# Side-chain replacements in a nanobody against a Bordetella DUF1508 protein

The target is a DUF1508 domain-containing protein from Bordetella.

Target sequence: MTANTWDFRVQRPTGQDGDWRISYLLVGPDGNEQRIDIQQHYPAAQTAIDEATRLAQIQIADLNGTAPELQAPDSREAPFDQHTRF

Starting nanobody (VHH), numbered sequentially rather than by an antibody scheme: EVQLVESGGGLVQPGGSLTLSCAASGFTVSSAVMAWYRQAPGKKRELVAGIFRSGVRLYMDSVKGRFTISRDNAKNSVYLQMNSLRAEDTAVYYCAAIRFRRGSLDQYWGQGTLVTVSS

Predicted starting complex, target first:
Amino acid sequence: MTANTWDFRVQRPTGQDGDWRISYLLVGPDGNEQRIDIQQHYPAAQTAIDEATRLAQIQIADLNGTAPELQAPDSREAPFDQHTRF
Amino acid sequence: EVQLVESGGGLVQPGGSLTLSCAASGFTVSSAVMAWYRQAPGKKRELVAGIFRSGVRLYMDSVKGRFTISRDNAKNSVYLQMNSLRAEDTAVYYCAAIRFRRGSLDQYWGQGTLVTVSS
Repeated sequence: MTANTWDFRVQRPTGQDGDWRISYLLVGPDGNEQRIDIQQHYPAAQTAIDEATRLAQIQIADLNGTAPELQAPDSREAPFDQHTRF
Repeated sequence: EVQLVESGGGLVQPGGSLTLSCAASGFTVSSAVMAWYRQAPGKKRELVAGIFRSGVRLYMDSVKGRFTISRDNAKNSVYLQMNSLRAEDTAVYYCAAIRFRRGSLDQYWGQGTLVTVSS
């Protein structure tokens, strides 16, 4: 697989117990970064991290919705499937 | 303003079929990732099926070949056709939408519709 796929980096959650916010950076194939602010608030920092990771993987899968590499020789399901498990 | 309203749940015998509907308002279903989740008593909510903006579909392994997700843009609705139902499919089913906007992400959930599979 080449390095021209979408990627993400989850940012440190901000806030306090009972009211955490979080964002992630969406990294395009050209290396450009776009910050994505998640509009939901979370009761715990770890919950915010887990949800941001799940949502970012959904966005990446959606951006590559017809891309064969999500179904390519590595045979991995779209990240969406991998992260609906606990 | 965004609303997702599920319908079509009910009591059905094993081997039976049901069609769940999710009517959306406040956004266009083709502009979002749409999904069905379910939650059985005492269990975590789990993805059942999803449909991406491109129309690509995905399913959890246990429902592949039995369930079909579809999208009707004219009715702004998403459907889950459930065939060959089993007792383990008993759960509250939720419609979900994930909207990707410039610089932000919003996630919406419906209120749920109960499916009971029982002999």

All structures and outcomes described here are computational predictions, and none has been confirmed by experiment.

## 1. R102G in CDR3

The replacement R102G raises predicted affinity over the starting nanobody. The arginine only grazes target Q34, whereas the glycine forms a backbone hydrogen bond with this strand residue. Nearby, binder L105 gains contact with target I38, while binder F100 loses contact with target I58 and D62. Glycine allows backbone conformations that other residues disfavor, which may help the loop settle against the strand. The variant becomes the working design.

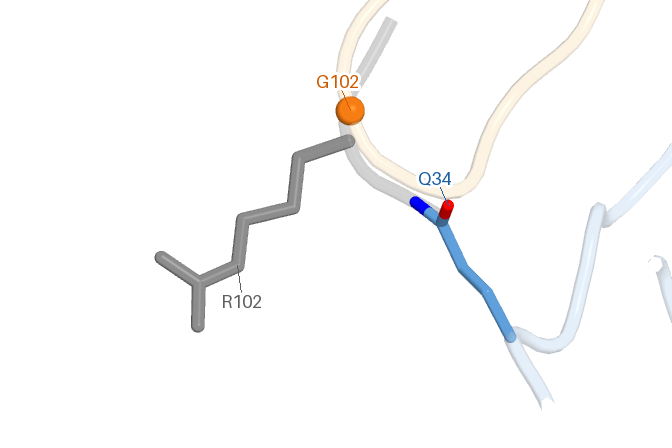
R102G beside target Q34, with the old side chain in gray, the new residue in orange and the target's residues in blue. Each close-up shows one of several predicted models, with close polar atoms joined by dashes; only those that persist from model to model count as bonds in the text.

## 2. V33I in CDR1

With V33I, the nanobody underperforms the working design in silico. Both side chains rest against I58 and D62 on the target's helix, so the contacts do not explain the loss. The space may simply fit valine better than a residue one carbon larger. V33 stays.

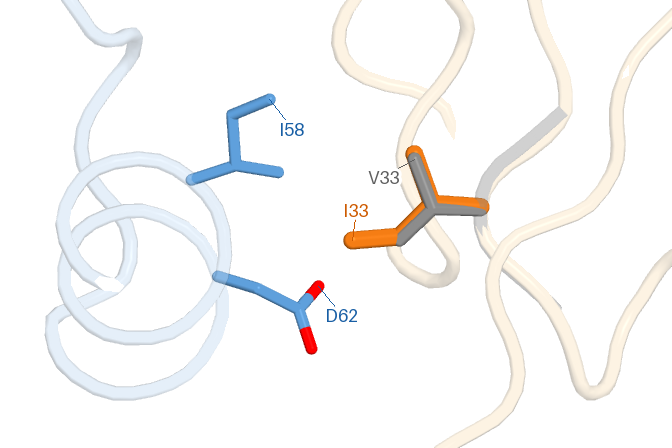
V33I with target I58 and D62, the old binder superposed on the new pose.

## 3. L105M in CDR3

Predicted affinity falls with L105M. Leucine lies against target Y24, I38 and L55, while its backbone hydrogen-bonds to the backbone of target D37 and Q39. Methionine keeps all of these except Y24. Elsewhere, binder Y37 and Q107 lose their hydrogen bonds to target R54, although binder F52 and V56 gain contacts with target I58 and A67, respectively. A flexible, unbranched chain probably fills this hydrophobic site less well than leucine, which is retained.

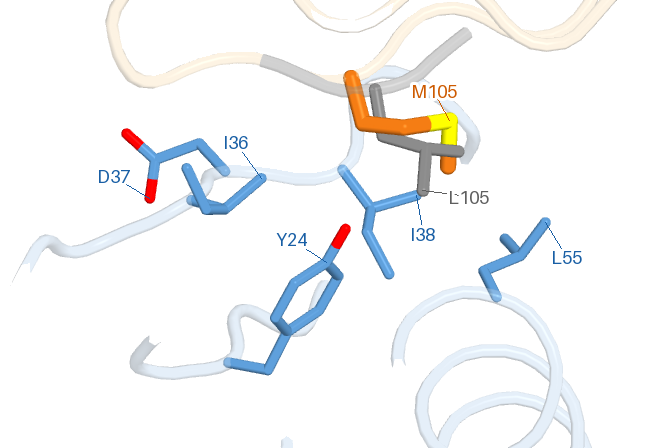
L105M among target Y24, I36, D37, I38 and L55.

## 4. I98E in CDR3

I98E is expected to reduce affinity sharply. Isoleucine covers L55 and I58 on the target's helix, but glutamate touches only L55. The loop also loses the hydrogen bonds from binder G102 to target Q34 and from binder Q107 to target R54, along with the contact between binder L105 and target Y24. A carboxylate is costly to strip of water, and placing one against nonpolar side chains plausibly unsettles much of CDR3. The working design keeps I98.

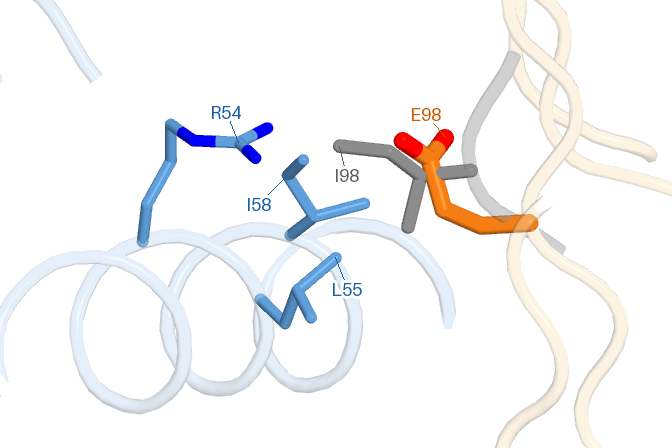
I98E near target R54, L55 and I58.

## 5. L105N in CDR3

By the model, L105N makes the nanobody far less likely to bind. The variant cannot be placed reliably on the target, so no new contacts can be described. Asparagine resembles leucine in size and branching, but its polar amide is presumably a poor partner for target Y24, I38 and L55. The replacement is discarded.

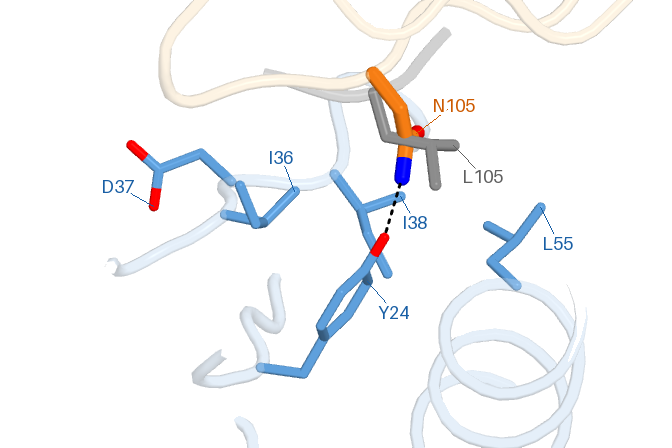
L105N with target Y24, I36, D37, I38 and L55.

## 6. F52L in CDR2

The F52L variant outperforms the working design in silico. Leucine meets the same target residues as phenylalanine, A61 and D62, but the nanobody shifts on the target. Binder Q107 now touches target L55, and framework residue W109 hydrogen-bonds to target Q40. In exchange, binder Y37 loses its hydrogen bond to target R54, and binder R53 and I98 lose their packing against target D62 and I58, respectively.

Since position 52 keeps its partners, the benefit may come from a smaller side chain letting the whole domain seat differently. F52L joins R102G in the working design.

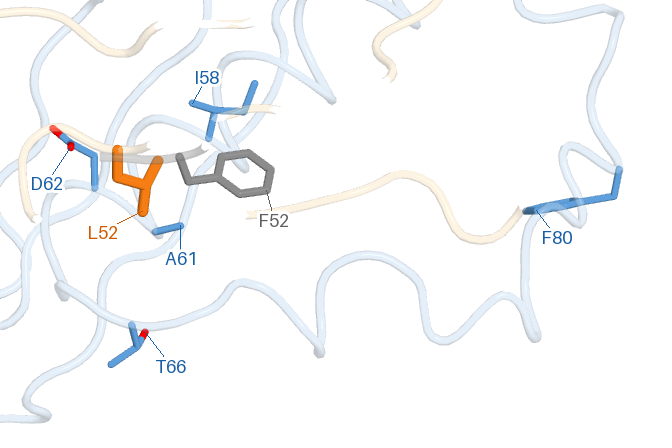
F52L with target I58, A61, D62, T66 and F80.

## 7. L58F in CDR2

Predicted affinity rises with L58F. In the working design, this leucine touches only target P68. Phenylalanine reaches target I58, P68 and L70, spanning the helix and the loop that follows it. Framework residue M60 also gains contact with target L70, and binder R53 again lies closely against target D62. The broad aromatic ring appears to cover a nonpolar patch that leucine leaves partly open. L58F is carried forward.

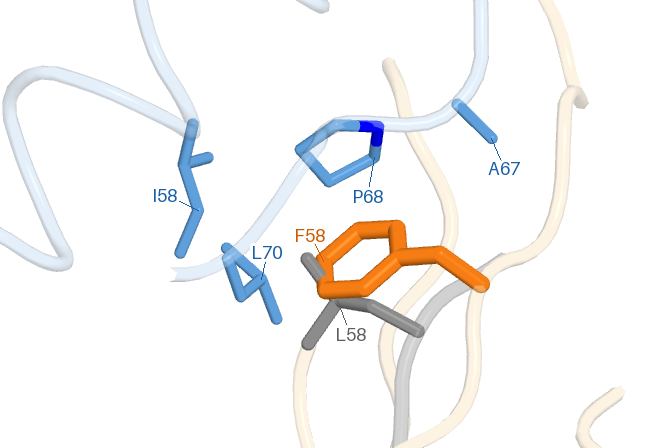
L58F beside target I58, A67, P68 and L70.

## 8. L105I in CDR3

The replacement L105I is expected to reduce affinity. Isoleucine preserves the backbone hydrogen bonds to target D37 and Q39 and the contacts with target I38 and L55, but trades target Y24 for I36. Binder S104 also gains contact with target D37. The two isomers are similarly hydrophobic, so shape is the likely cause, and isoleucine shares with methionine the failure to reach target Y24. Leucine remains in place.

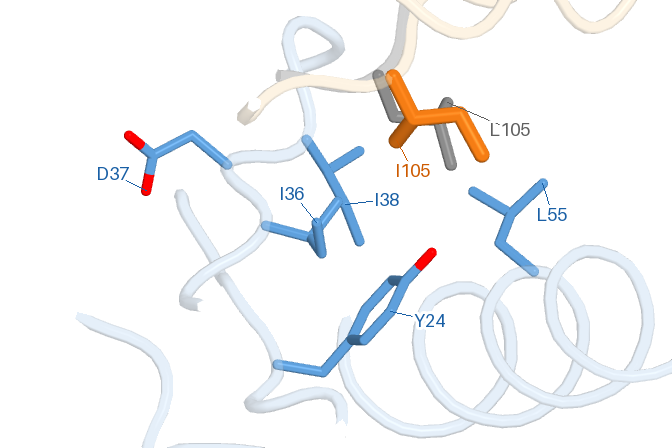
L105I among target Y24, I36, D37, I38 and L55.

## 9. V56I in CDR2

V56I leaves predicted affinity essentially unchanged. Valine sits against T66 and A67 in the target's loop, and isoleucine extends this contact to G65. Binder Y37 also comes to touch and hydrogen-bond with target E51. These additions bring no evident benefit, perhaps because valine already covers the useful part of the loop. The working design retains V56.

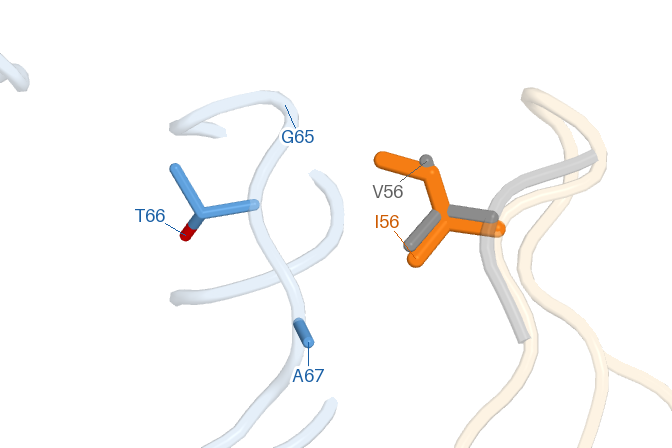
V56I alongside target G65, T66 and A67.

## 10. S54K in CDR2

With S54K, the nanobody is about as likely to bind as before, by the model. Serine makes only glancing contact with target D62 and G65, and lysine brushes the same residues plus L63. Despite its positive charge, it forms no salt bridge with target D62, which suggests a peripheral position facing mostly solvent. The replacement is not adopted.

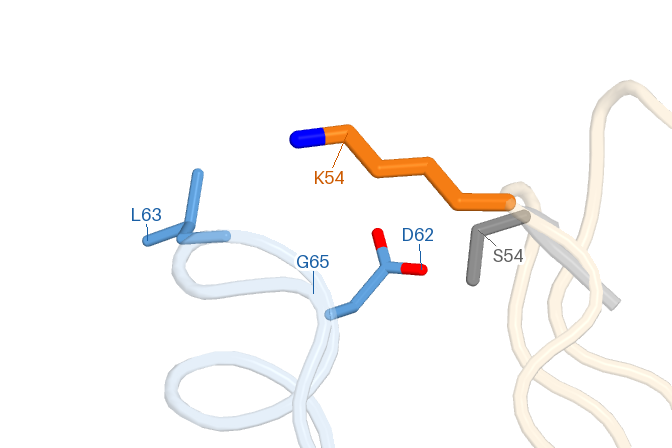
S54K near target D62, L63 and G65.

## 11. S54E in CDR2

S54E performs on a par with the working design in silico. Glutamate keeps serine's faint contact with target G65 and loses that with target D62. When opposite charges are equally tolerated, a position probably contributes little to the interface. S54 is kept.

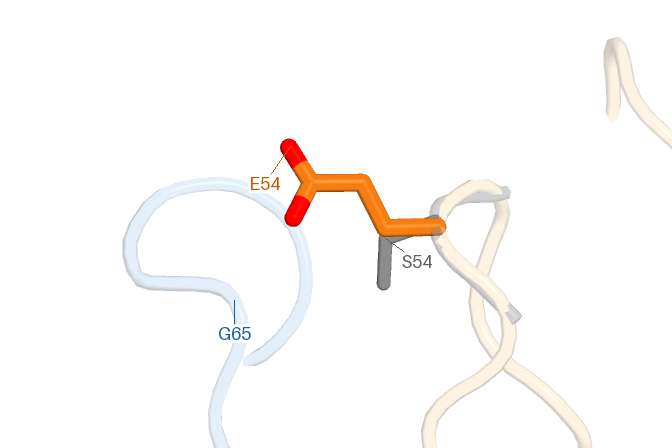
S54E near target G65.

## 12. R53N in CDR2

R53N lowers predicted affinity. Arginine lies against target D62 and engages it through both a backbone hydrogen bond and a salt bridge. Asparagine keeps the contact and the backbone bond, but offers a neutral hydrogen bond in place of the charge pair. Binder V33, V56 and M60 also lose contact with target D62, T66 and L70, respectively, while binder L47 picks up target L70. The salt bridge seems to help hold this side of the interface together, and R53 stays.

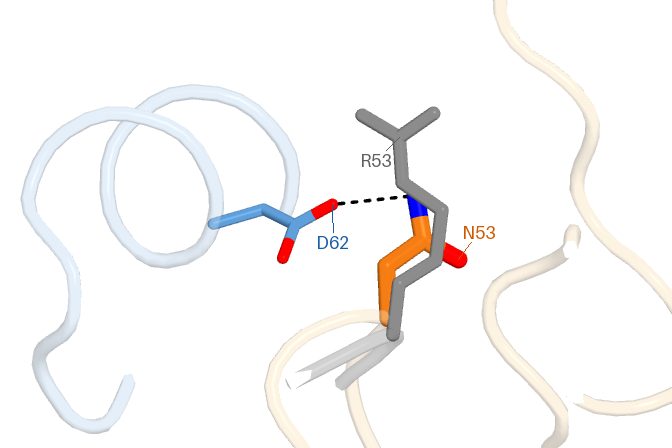
R53N beside target D62.

## 13. I98F in CDR3

The I98F variant is less likely to bind, by the model. Either side chain touches target L55, but with phenylalanine, binder F100, L105 and Q107 lose their respective contacts in the working design with target D62, Y24 and L55. A new hydrogen bond from binder Q107 to target Y42 does not make up the difference. The ring may be too bulky here, displacing its neighbors in the loop. Isoleucine is retained.

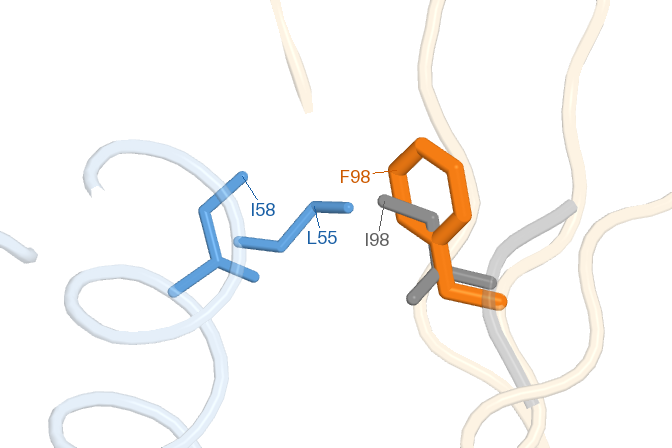
I98F with target L55 and I58.

## 14. L105R in CDR3

Predicted affinity falls steeply with L105R. As with asparagine, the prediction yields no dependable arrangement of the complex, so any explanation rests on leucine's contacts. A long, charged side chain is probably ill suited to the largely nonpolar site formed by target Y24, I38 and L55. The working design is unchanged.

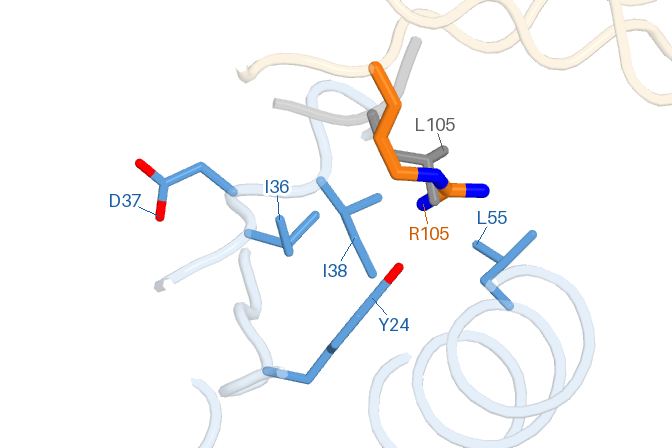
L105R superposed on the earlier design's pose, with target Y24, I36, D37, I38 and L55.

## 15. L52T in CDR2

L52T roughly matches the working design in silico. Threonine keeps leucine's contact with target D62 but not with A61. Binder M60 gains contact with target R54, and binder F100 loses target D62. That a small polar residue does about as well as leucine suggests that the earlier gain at this position owes more to removing the ring than to leucine's own contacts. L52 remains.

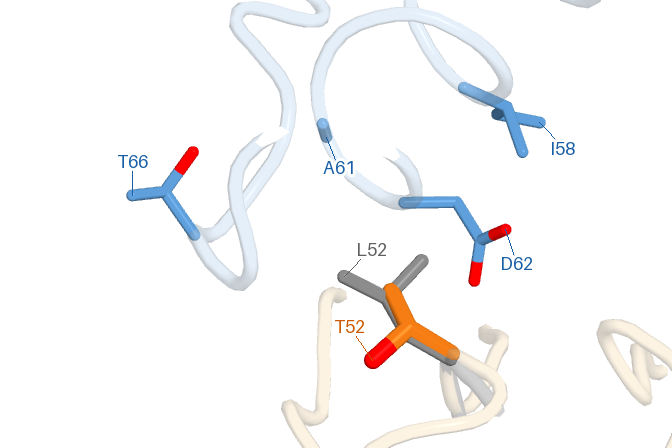
L52T with target I58, A61, D62 and T66.

## 16. D106T in CDR3

D106T is expected to make little difference to affinity. Aspartate and threonine both merely skim target Q39, and the only other change is the loss of contact between binder F100 and target D62. The negative charge appears dispensable, even though it sits next to the sensitive binder residue L105. The replacement is not carried forward.

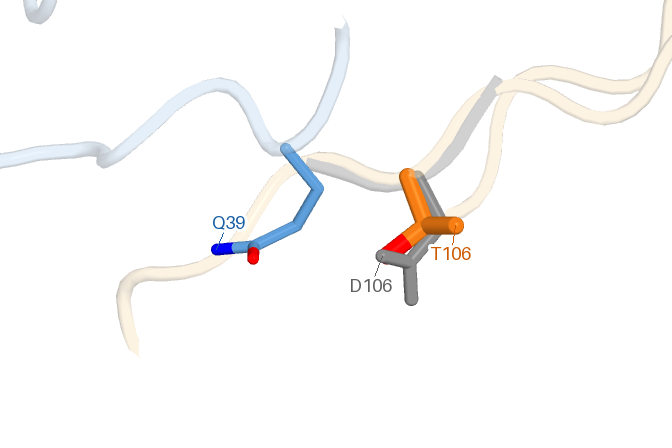
D106T near target Q39.

## The final design and what the predictions favor

The best design combines R102G, F52L and L58F. It far outperforms the starting nanobody in silico, and its interface is predicted with confidence.

Final sequence: EVQLVESGGGLVQPGGSLTLSCAASGFTVSSAVMAWYRQAPGKKRELVAGILRSGVRFYMDSVKGRFTISRDNAKNSVYLQMNSLRAEDTAVYYCAAIRFRGGSLDQYWGQGTLVTVSS

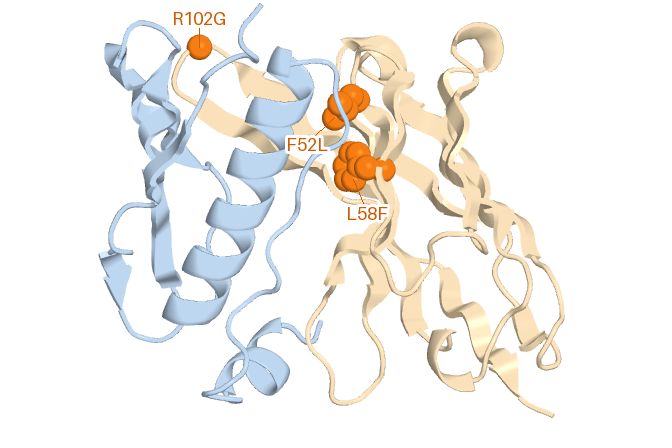
The whole final complex, with the target in pale blue, the binder in pale orange and the side chains that differ from the start as orange spheres.

The predictions favor a CDR3 that pairs its backbone with the target's strand and the adjoining loop. Binder G103 and L105 hydrogen-bond to target D37, L105 also to target Q39, and glycine in place of arginine at 102 adds a bond to target Q34. Position 105 calls for leucine, the only residue tried that is seen to reach target Y24 together with I38 and L55. Position 98 does best with a medium-sized aliphatic side chain, isoleucine, against target L55.

Along the target's helix and the loop beyond it, the favored binder has valine at 33, a residue smaller than phenylalanine at 52, arginine at 53 to pair with target D62, and phenylalanine at 58 to cover target I58, P68 and L70. Binder positions 54, 56 and 106 tolerate the replacements tried without gaining from them.

Above all, the predictions argue against a polar or charged side chain at binder position 105 and an acidic one at 98. They also disfavor, less severely, methionine or isoleucine at 105, added bulk at 33 or 98, and loss of the salt bridge at 53.